Researcher: The target is peptide deformylase from Nitrosococcus oceani: MAILNILHYPDPRLRRKAQPVAAVDKSIKKLADDMLETMYQAPGIGLAAVQVNVPKQVVVIDISEDKSSPLVLINPEIVARQGKAESEEGCLSVPEIFEPVTRAAEITVHYLDREGQKQELQTQELLATCIQHELDHLEGKLFIDYFSTLKRQRIRKKAEKRQRLSA

The starting design is an 88-residue minibinder: SAPRDQRRILRRFNKAMLKGPEERVRRLRDVLRRARRYIRRYPDADNVARARDFAEELEAFLASPEKQADPAAQKELKKAMQRAFIRM

Backbone model:
């Protein structure tokens, strides 16, 4: 398994729209496994393929403490949303930014699993928030897109300063 | 490792918050010890300042029976934990 490079805002590759996976073959399975290991090492609880420079509809999530609940979502689609919930979010591609975001409280998502089998999942709370966050990445959206223009400008300045200091 | 230690703090906190008041306090004292150890072992981690904020909030919570009984104080403690240890 390989550790992949995670792209950081304001990298324009984060803005790409991910393409559907035609078939869950060995290369897609390897990508998902590499993404899980990358996510665990970061550490994070979710990662989308766009964040590792692969514009394909592949998401990995594990909200467990012990790596016991890996979830692979391929070609995921939210088919139902109910209610609203606010929670603090952070993103592996937007370091040091943590802000409240409002999302649907409950969702139903359709997806292919790692074996290519059709699945339906109804969920709420942290897992629902995480799925919505990662699926935004597949559309080229970042959680900071929900913020005011002034707050986004401050975040952009912080990100540019971080790049200069790490150069 | 820093990633493993972070996930363990998160799991122990979440489990503690599901317990009754006396057991929750005992478990949260262990969480505080682990957070302090994390801060000492990984002073250069990018989340260390937020881990310190969490540890300070947790220490104040544990020192105050009024906060322990207050749902708003419990919610603020959970927010501090999320800011320190949850990344999507």
């Amino acid at each position: 398994m390989a550790i992949l490079n995670i792209l950081h805002y304001p990298d324009p590759r984060l803005r790409r729209k991910a393409q559907p996976v035609a078939a869950v073959d060995k290369s897609i399975k390897k990508l998902a496994d590499d993404m899980l290991e990358t996510m665990y090492q970061a550490p994070g609880i979710g990662l989308a393929a766009v964040q590792v420079n692969v514009p394909k509809q592949v998401v990995v999530i594990d909200i467990s403490e012990d790596k016991s609940s890996p979830l692979v979502l391929i070609n995921p689609e939210i088919v139902a949303r109910q209610g609203k919930a606010e929670s603090e979010e952070g993103c592996l591609s937007v370091p040091e930014i943590f802000e409240p975001v409002t999302r649907a409280a409950e969702i139903t998502v359709h997806y292919l699993d790692r074996e290519g089998q059709k699945q339906e999942l109804q969920t709420q709370e942290l897992l629902a928030t995480c799925i919505q966050h990662e699926l935004d990445h597949l559309e080229g959206k970042l959680f900071i897109d929900y913020f005011s223009t002034l707050k986004r400008q401050r975040i952009r300045k912080k990100a540019e300063k971080r790049q200069r200091l790490s150069a | 490792s820093a990633p493993r230690d972070q996930r363990r703090i998160l799991r122990r906190f979440n489990k503690a918050m599901l317990k009754g008041p006396e057991e929750r306090v005992r478990r949260l004292r262990d969480v505080l010890r682990r957070a302090r150890r994390y801060i000492r072992r990984y002073p250069d981690a990018d989340n260390v300042a937020r881990a310190r904020d969490f540890a300070e909030e947790l220490e104040a919570f544990l020192a105050s029976p009024e906060k322990q009984a207050d749902p708003a104080a419990q919610k603020e403690l959970k927010k501090a934990m999320q800011r320190a240890f949850i990344r999507m």

Where does it sit?

Modeller: The binder's last residue, Met88, lies among target Ile45, Glu89, Thr129, Cys130 and His133. Its first helix runs past target Pro43 and Glu65, while its third and fifth helices reach target Phe98 and Glu88. All structures and outcomes here are computed predictions, not laboratory measurements.

Researcher: What happens with binder Glu57 to Gln plus Met88 to Ile?

Modeller: Glu57, in the third helix, has no lasting target contact, while Met88 adds backbone hydrogen bonds with target Gly90 and Leu92 to its packing. The modelled interaction gets weaker. Ile88 gains a hydrogen bond to target His133 but loses Thr129 and Leu92. Branching near the backbone may suit this pocket poorly, though the two mutations are not separated here.

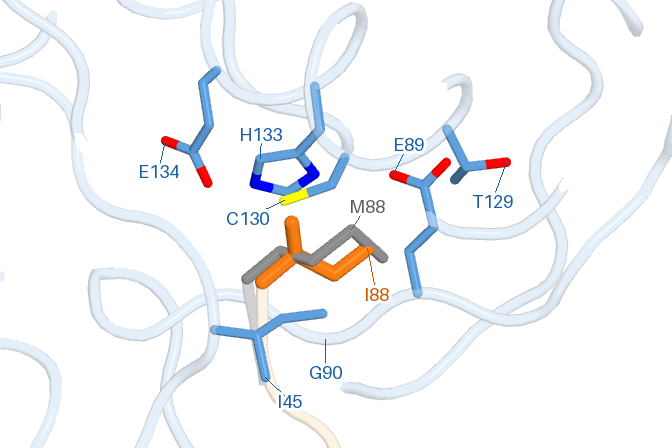
Met88 to Ile, with the old side chain gray, the new one orange, and target residues including Thr129 and His133 blue. In every panel, a dashed line is a polar contact in that particular model; the discussion ignores those that don't recur across predictions.

Researcher: And binder Arg50 to Met with Met88 to Leu?

Modeller: Arg50, in the third helix, rests against target Phe98, and Met88 fills the pocket. The modelled interface holds about level, so the start remains the incumbent, the best design so far. Met50 touches target Glu96 and Phe98. Leu88 also loses target Thr129 and Leu92, so those losses alone may not explain the isoleucine variant.

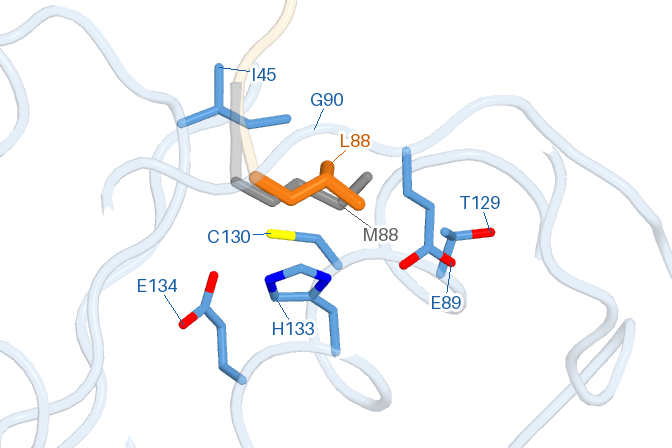
Met88 to Leu among target Ile45, Cys130 and His133.

Researcher: What about binder Arg7 to Leu?

Modeller: Arg7, in the first helix, lies against target Glu65. The modelled interface deteriorates. The variant cannot be placed reliably, so its contacts are unknown, but a long, positive side chain plausibly suits this acidic loop better.

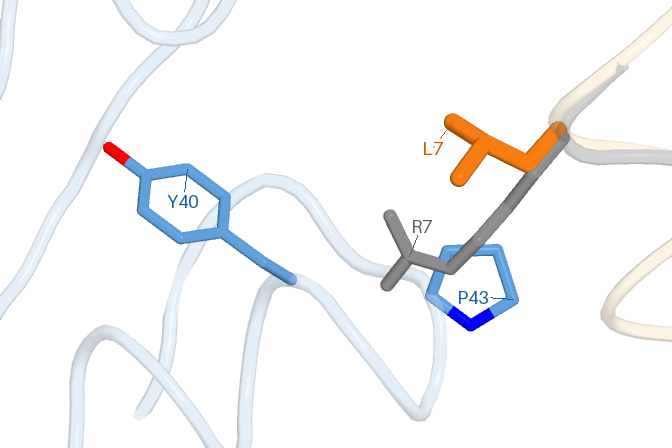
Arg7 to Leu near target Tyr40 and Pro43, with the old binder overlaid on the new pose.

Researcher: How does binder Arg4 to Asp with Arg11 to Leu fare?

Modeller: Both sit in the first helix, where Arg4 has no steady partner and Arg11 touches target Glu65. The modelled interaction gets much stronger, and this variant becomes the incumbent. Asp4 forms a salt bridge with target Lys67, and Leu11 nestles against target Ile63, Ser64 and Glu65. Binder Arg7 also gains a salt bridge and a hydrogen bond with target Asp62. Charge pairing and nonpolar packing may seat the helix better, but neither mutation can be credited alone.

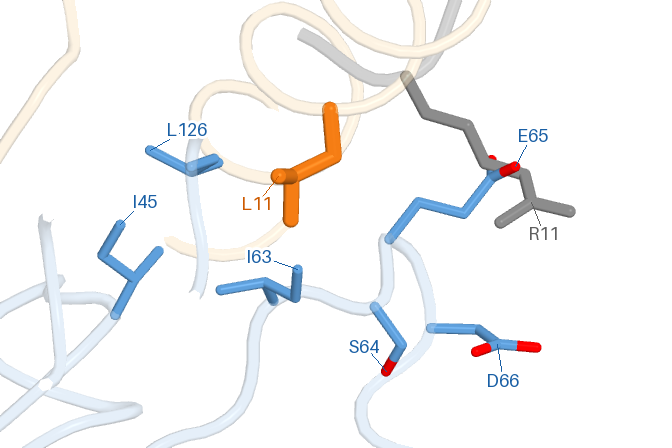
Arg11 to Leu beside target Ile63, Ser64 and Glu65.

Researcher: From there, what do binder Arg7 to His and Leu10 to Tyr do?

Modeller: Arg7 now touches target Tyr40, Glu65 and Lys67, pairs with Asp62, and hydrogen bonds to the backbones of Gly44, Asp62 and Ser64. Nearby Leu10 just grazes target Ile45. The modelled interface deteriorates sharply. Tyr10 reaches target Ile45 and Leu126, but His7 loses the salt bridge and keeps only the Ser64 hydrogen bond. Shorter and mostly neutral, histidine probably cannot sustain arginine's network, although the tyrosine may contribute too.

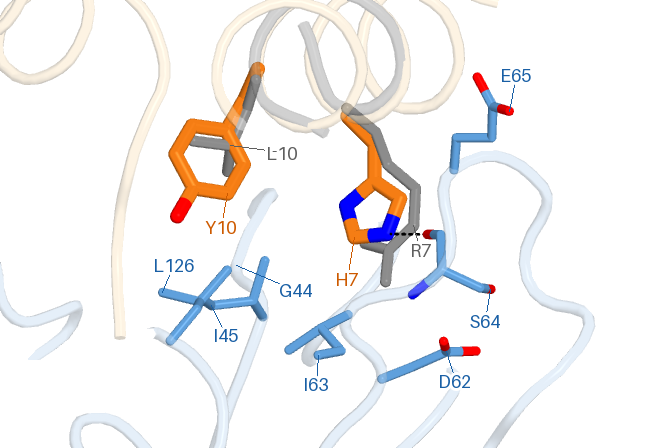
Arg7 to His and Leu10 to Tyr near target Ile45, Asp62, Ser64 and Leu126.

Researcher: What about binder Asp46 to Tyr?

Modeller: This loop aspartate sits close to target Glu96, another negative charge. The modelled interface improves slightly, and the mutation is kept. Tyr46 only brushes target Pro43 and Glu96, while binder Arg87 gains a hydrogen bond to the target's Ala42 backbone and leaves Phe98. Relief of repulsion seems a likelier cause than packing by the ring.

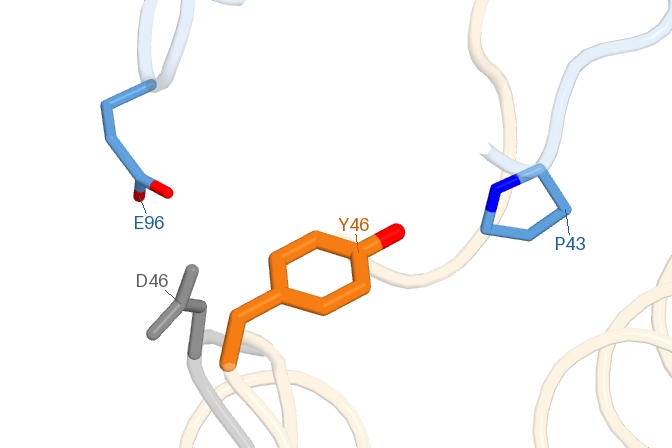
Asp46 to Tyr near target Pro43 and Glu96.

Researcher: And binder Ile86 to Leu?

Modeller: Ile86, in the tail, leans on target Ile45. The modelled interaction gets slightly stronger, making this the incumbent. Leu86 touches the same residue, so the contacts do not explain the gain.

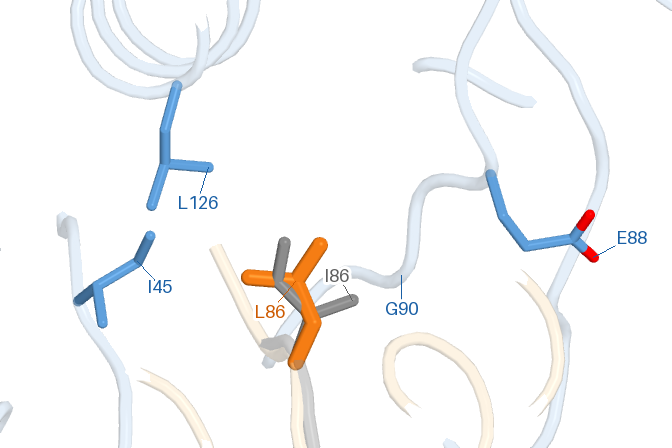
Ile86 to Leu beside target Ile45 and Leu126.

Researcher: What does binder Gln6 to Glu do?

Modeller: Gln6, in the first helix, rests on target Pro43. The modelled interaction is essentially unchanged, and glutamine stays. Glu6 keeps that contact, suggesting that it depends little on charge.

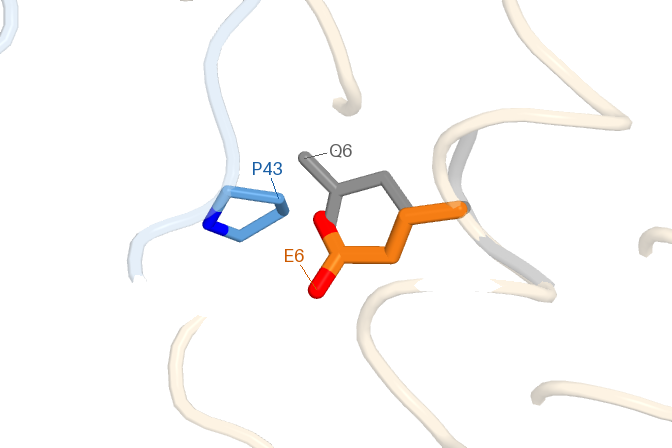
Gln6 to Glu beside target Pro43.

Researcher: How about binder Met88 to Lys?

Modeller: Met88 still occupies the pocket by target Cys130 and His133. With lysine, the modelled interaction gets weaker. Lys88 keeps both backbone hydrogen bonds and even adds a salt bridge to target Glu89 and a hydrogen bond to Thr129. Stripping water from its charge probably costs more than those contacts repay.

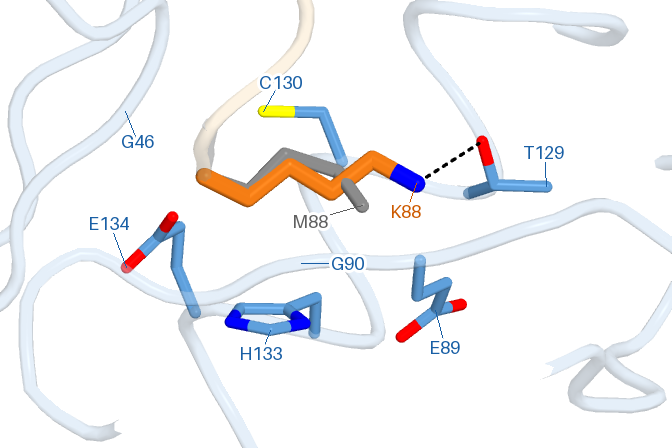
Met88 to Lys among target Glu89, Thr129 and His133.

Researcher: And binder Leu11 to Trp?

Modeller: Leu11 lies along target Ile63, Ser64 and Glu65. The modelled interface is about as good as before, and leucine stays. Trp11 keeps Ser64 and Glu65 but loses Ile63, so the site seems to accommodate bulk without rewarding it.

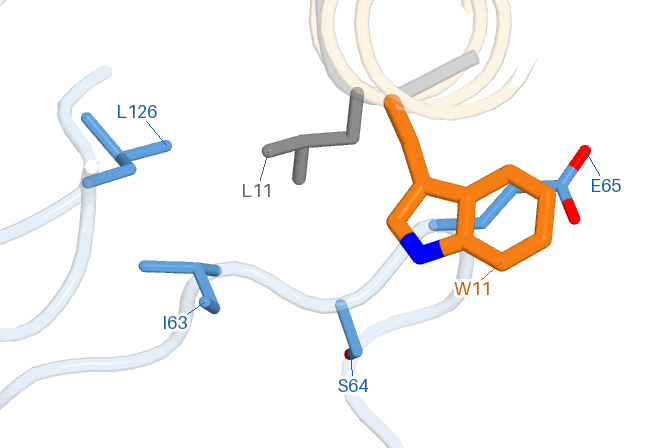
Leu11 to Trp near target Ile63, Ser64 and Glu65.

Researcher: What about binder Leu11 to Met, starting from those same three contacts?

Modeller: The modelled interaction hardly changes, and the incumbent stands. Met11 keeps all three and adds target Ile45 and Leu126, but binder Asn14 loses target Leu126, and binder Lys15 loses its salt bridge to target Glu65. Gains and losses may cancel.

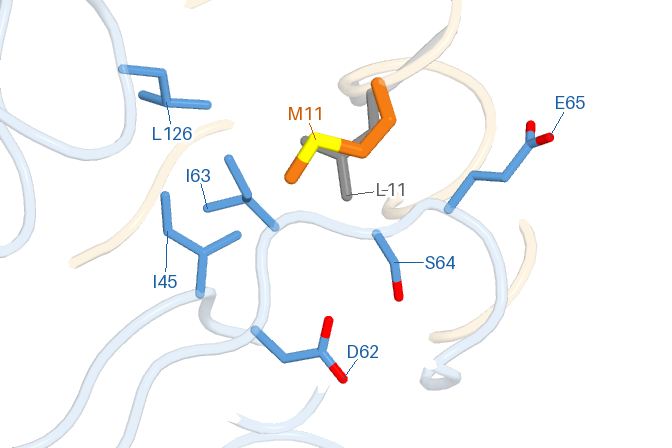
Leu11 to Met near target Ile45, Ile63, Glu65 and Leu126.

Researcher: What does binder Met88 to Ile do by itself?

Modeller: Met88 has its five pocket neighbours and two backbone hydrogen bonds. The modelled interface deteriorates slightly. Ile88 loses target Ile45 and Thr129 and the bond to Leu92. With the mutation isolated, a poorer fit for a short side chain branched near the backbone becomes more plausible.

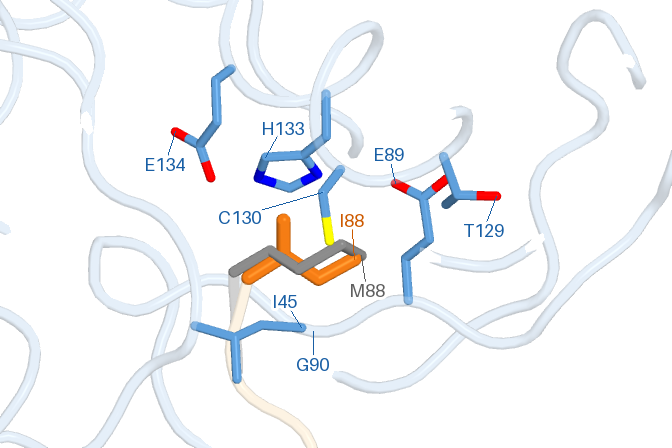
Met88 to Ile among target Ile45, Thr129 and Cys130.

Researcher: And binder Arg83 to Tyr?

Modeller: Arg83, in the fifth helix, touches target Glu88 and Phe98, forming a salt bridge with the first and a hydrogen bond to the backbone of the second. The modelled interaction gets weaker. Tyr83 retains only the Phe98 packing, and binder Arg50 loses target Glu96 and Phe98. An aromatic contact apparently cannot replace arginine's polar links.

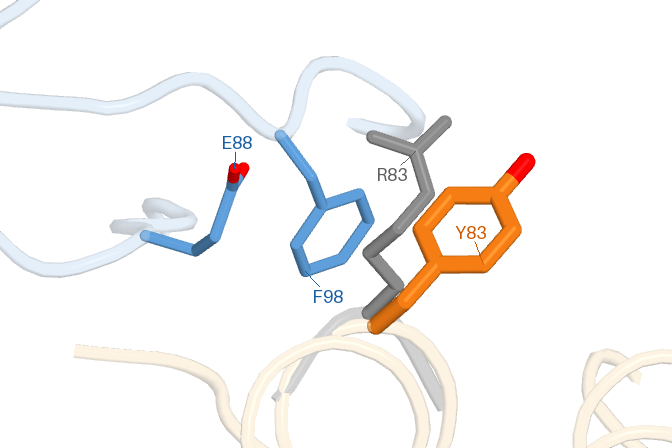
Arg83 to Tyr beside target Glu88 and Phe98.

Researcher: How does binder Arg87 to Phe fare?

Modeller: Arg87, in the tail, touches target Leu92 and hydrogen bonds to the backbones of Ala42 and Ile45. Here the modelled interface deteriorates. Phe87 keeps Leu92 and the main-chain bond to Ile45, and adds target Phe98. Its ring cannot donate the hydrogen bond to Ala42, which may account for the decline.

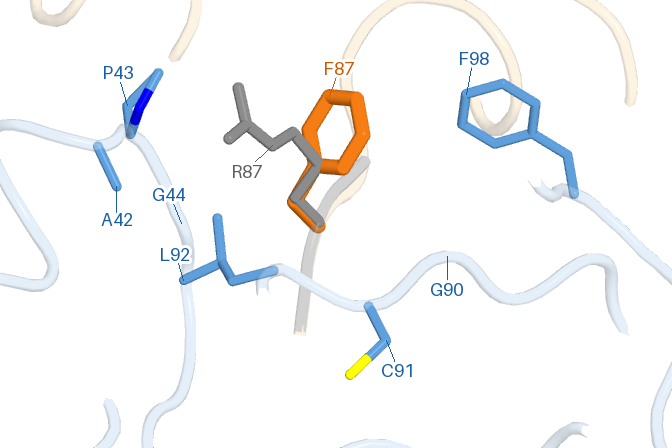
Arg87 to Phe near target Ala42, Leu92 and Phe98.

Researcher: What about binder Ala45 to Arg with Lys79 to Arg?

Modeller: Ala45, in a loop, has no regular partner, and Lys79, in the fifth helix, touches target Glu88. The modelled interaction stays much the same, so neither is kept. Arg45 skims target Pro43, and Arg79 forms a salt bridge with Glu88. That may add little because binder Arg83 already pairs with this glutamate.

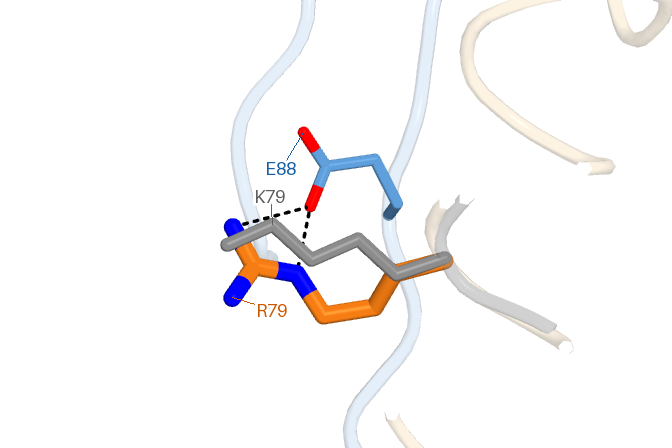
Lys79 to Arg beside target Glu88.

Researcher: And binder Gln6 to Tyr with Leu11 to Val?

Modeller: Gln6 touches target Pro43, and Leu11 spans target Ile63 through Glu65. Together, the mutations make the modelled interaction weaker. Tyr6 keeps Pro43, while Val11 loses Ile63. Valine may be too small, but tryptophan loses that contact without penalty, and the tyrosine could equally be responsible.

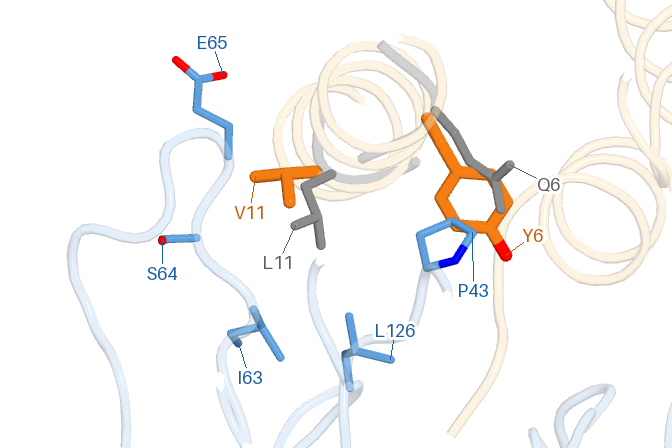
Leu11 to Val and Gln6 to Tyr near target Pro43, Ile63 and Glu65.

Researcher: Which design is best overall?

Modeller: The incumbent, carrying Arg4 to Asp, Arg11 to Leu, Asp46 to Tyr and Ile86 to Leu. Its modelled interaction is much stronger than the start's, and its interface is confidently predicted. Its sequence is: SAPDDQRRILLRFNKAMLKGPEERVRRLRDVLRRARRYIRRYPDAYNVARARDFAEELEAFLASPEKQADPAAQKELKKAMQRAFLRM

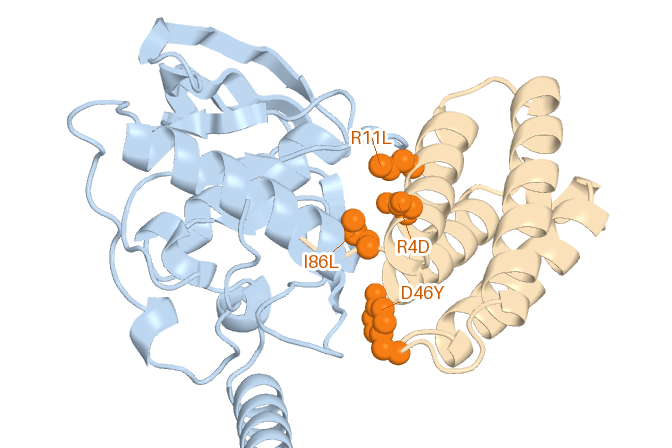
The whole final complex, with the target pale blue, the binder pale orange and side chains that differ from the start as orange spheres.

Researcher: What does this target want from a binder?

Modeller: In the binder's first helix, the predictions favor Arg7 reaching target Asp62 and the nearby backbone. They also favor Asp4 and Leu11 as a pair, an acid facing target Lys67 and a sizeable nonpolar side chain along the Ile63 loop, where methionine or tryptophan does about as well.

At the binder's other end, they favor arginines at 83 and 87 for polar links to target Glu88 and the Phe98 and Ala42 backbones, and a flexible, uncharged Met88 in the pocket, with leucine a possible substitute. Smaller preferences are binder Leu86 against target Ile45, and neutral Tyr46 over an acid near target Glu96.

The predictions argue against lysine or isoleucine at binder position 88, and against trading the arginines at 7, 83 and 87 for nonpolar or aromatic side chains.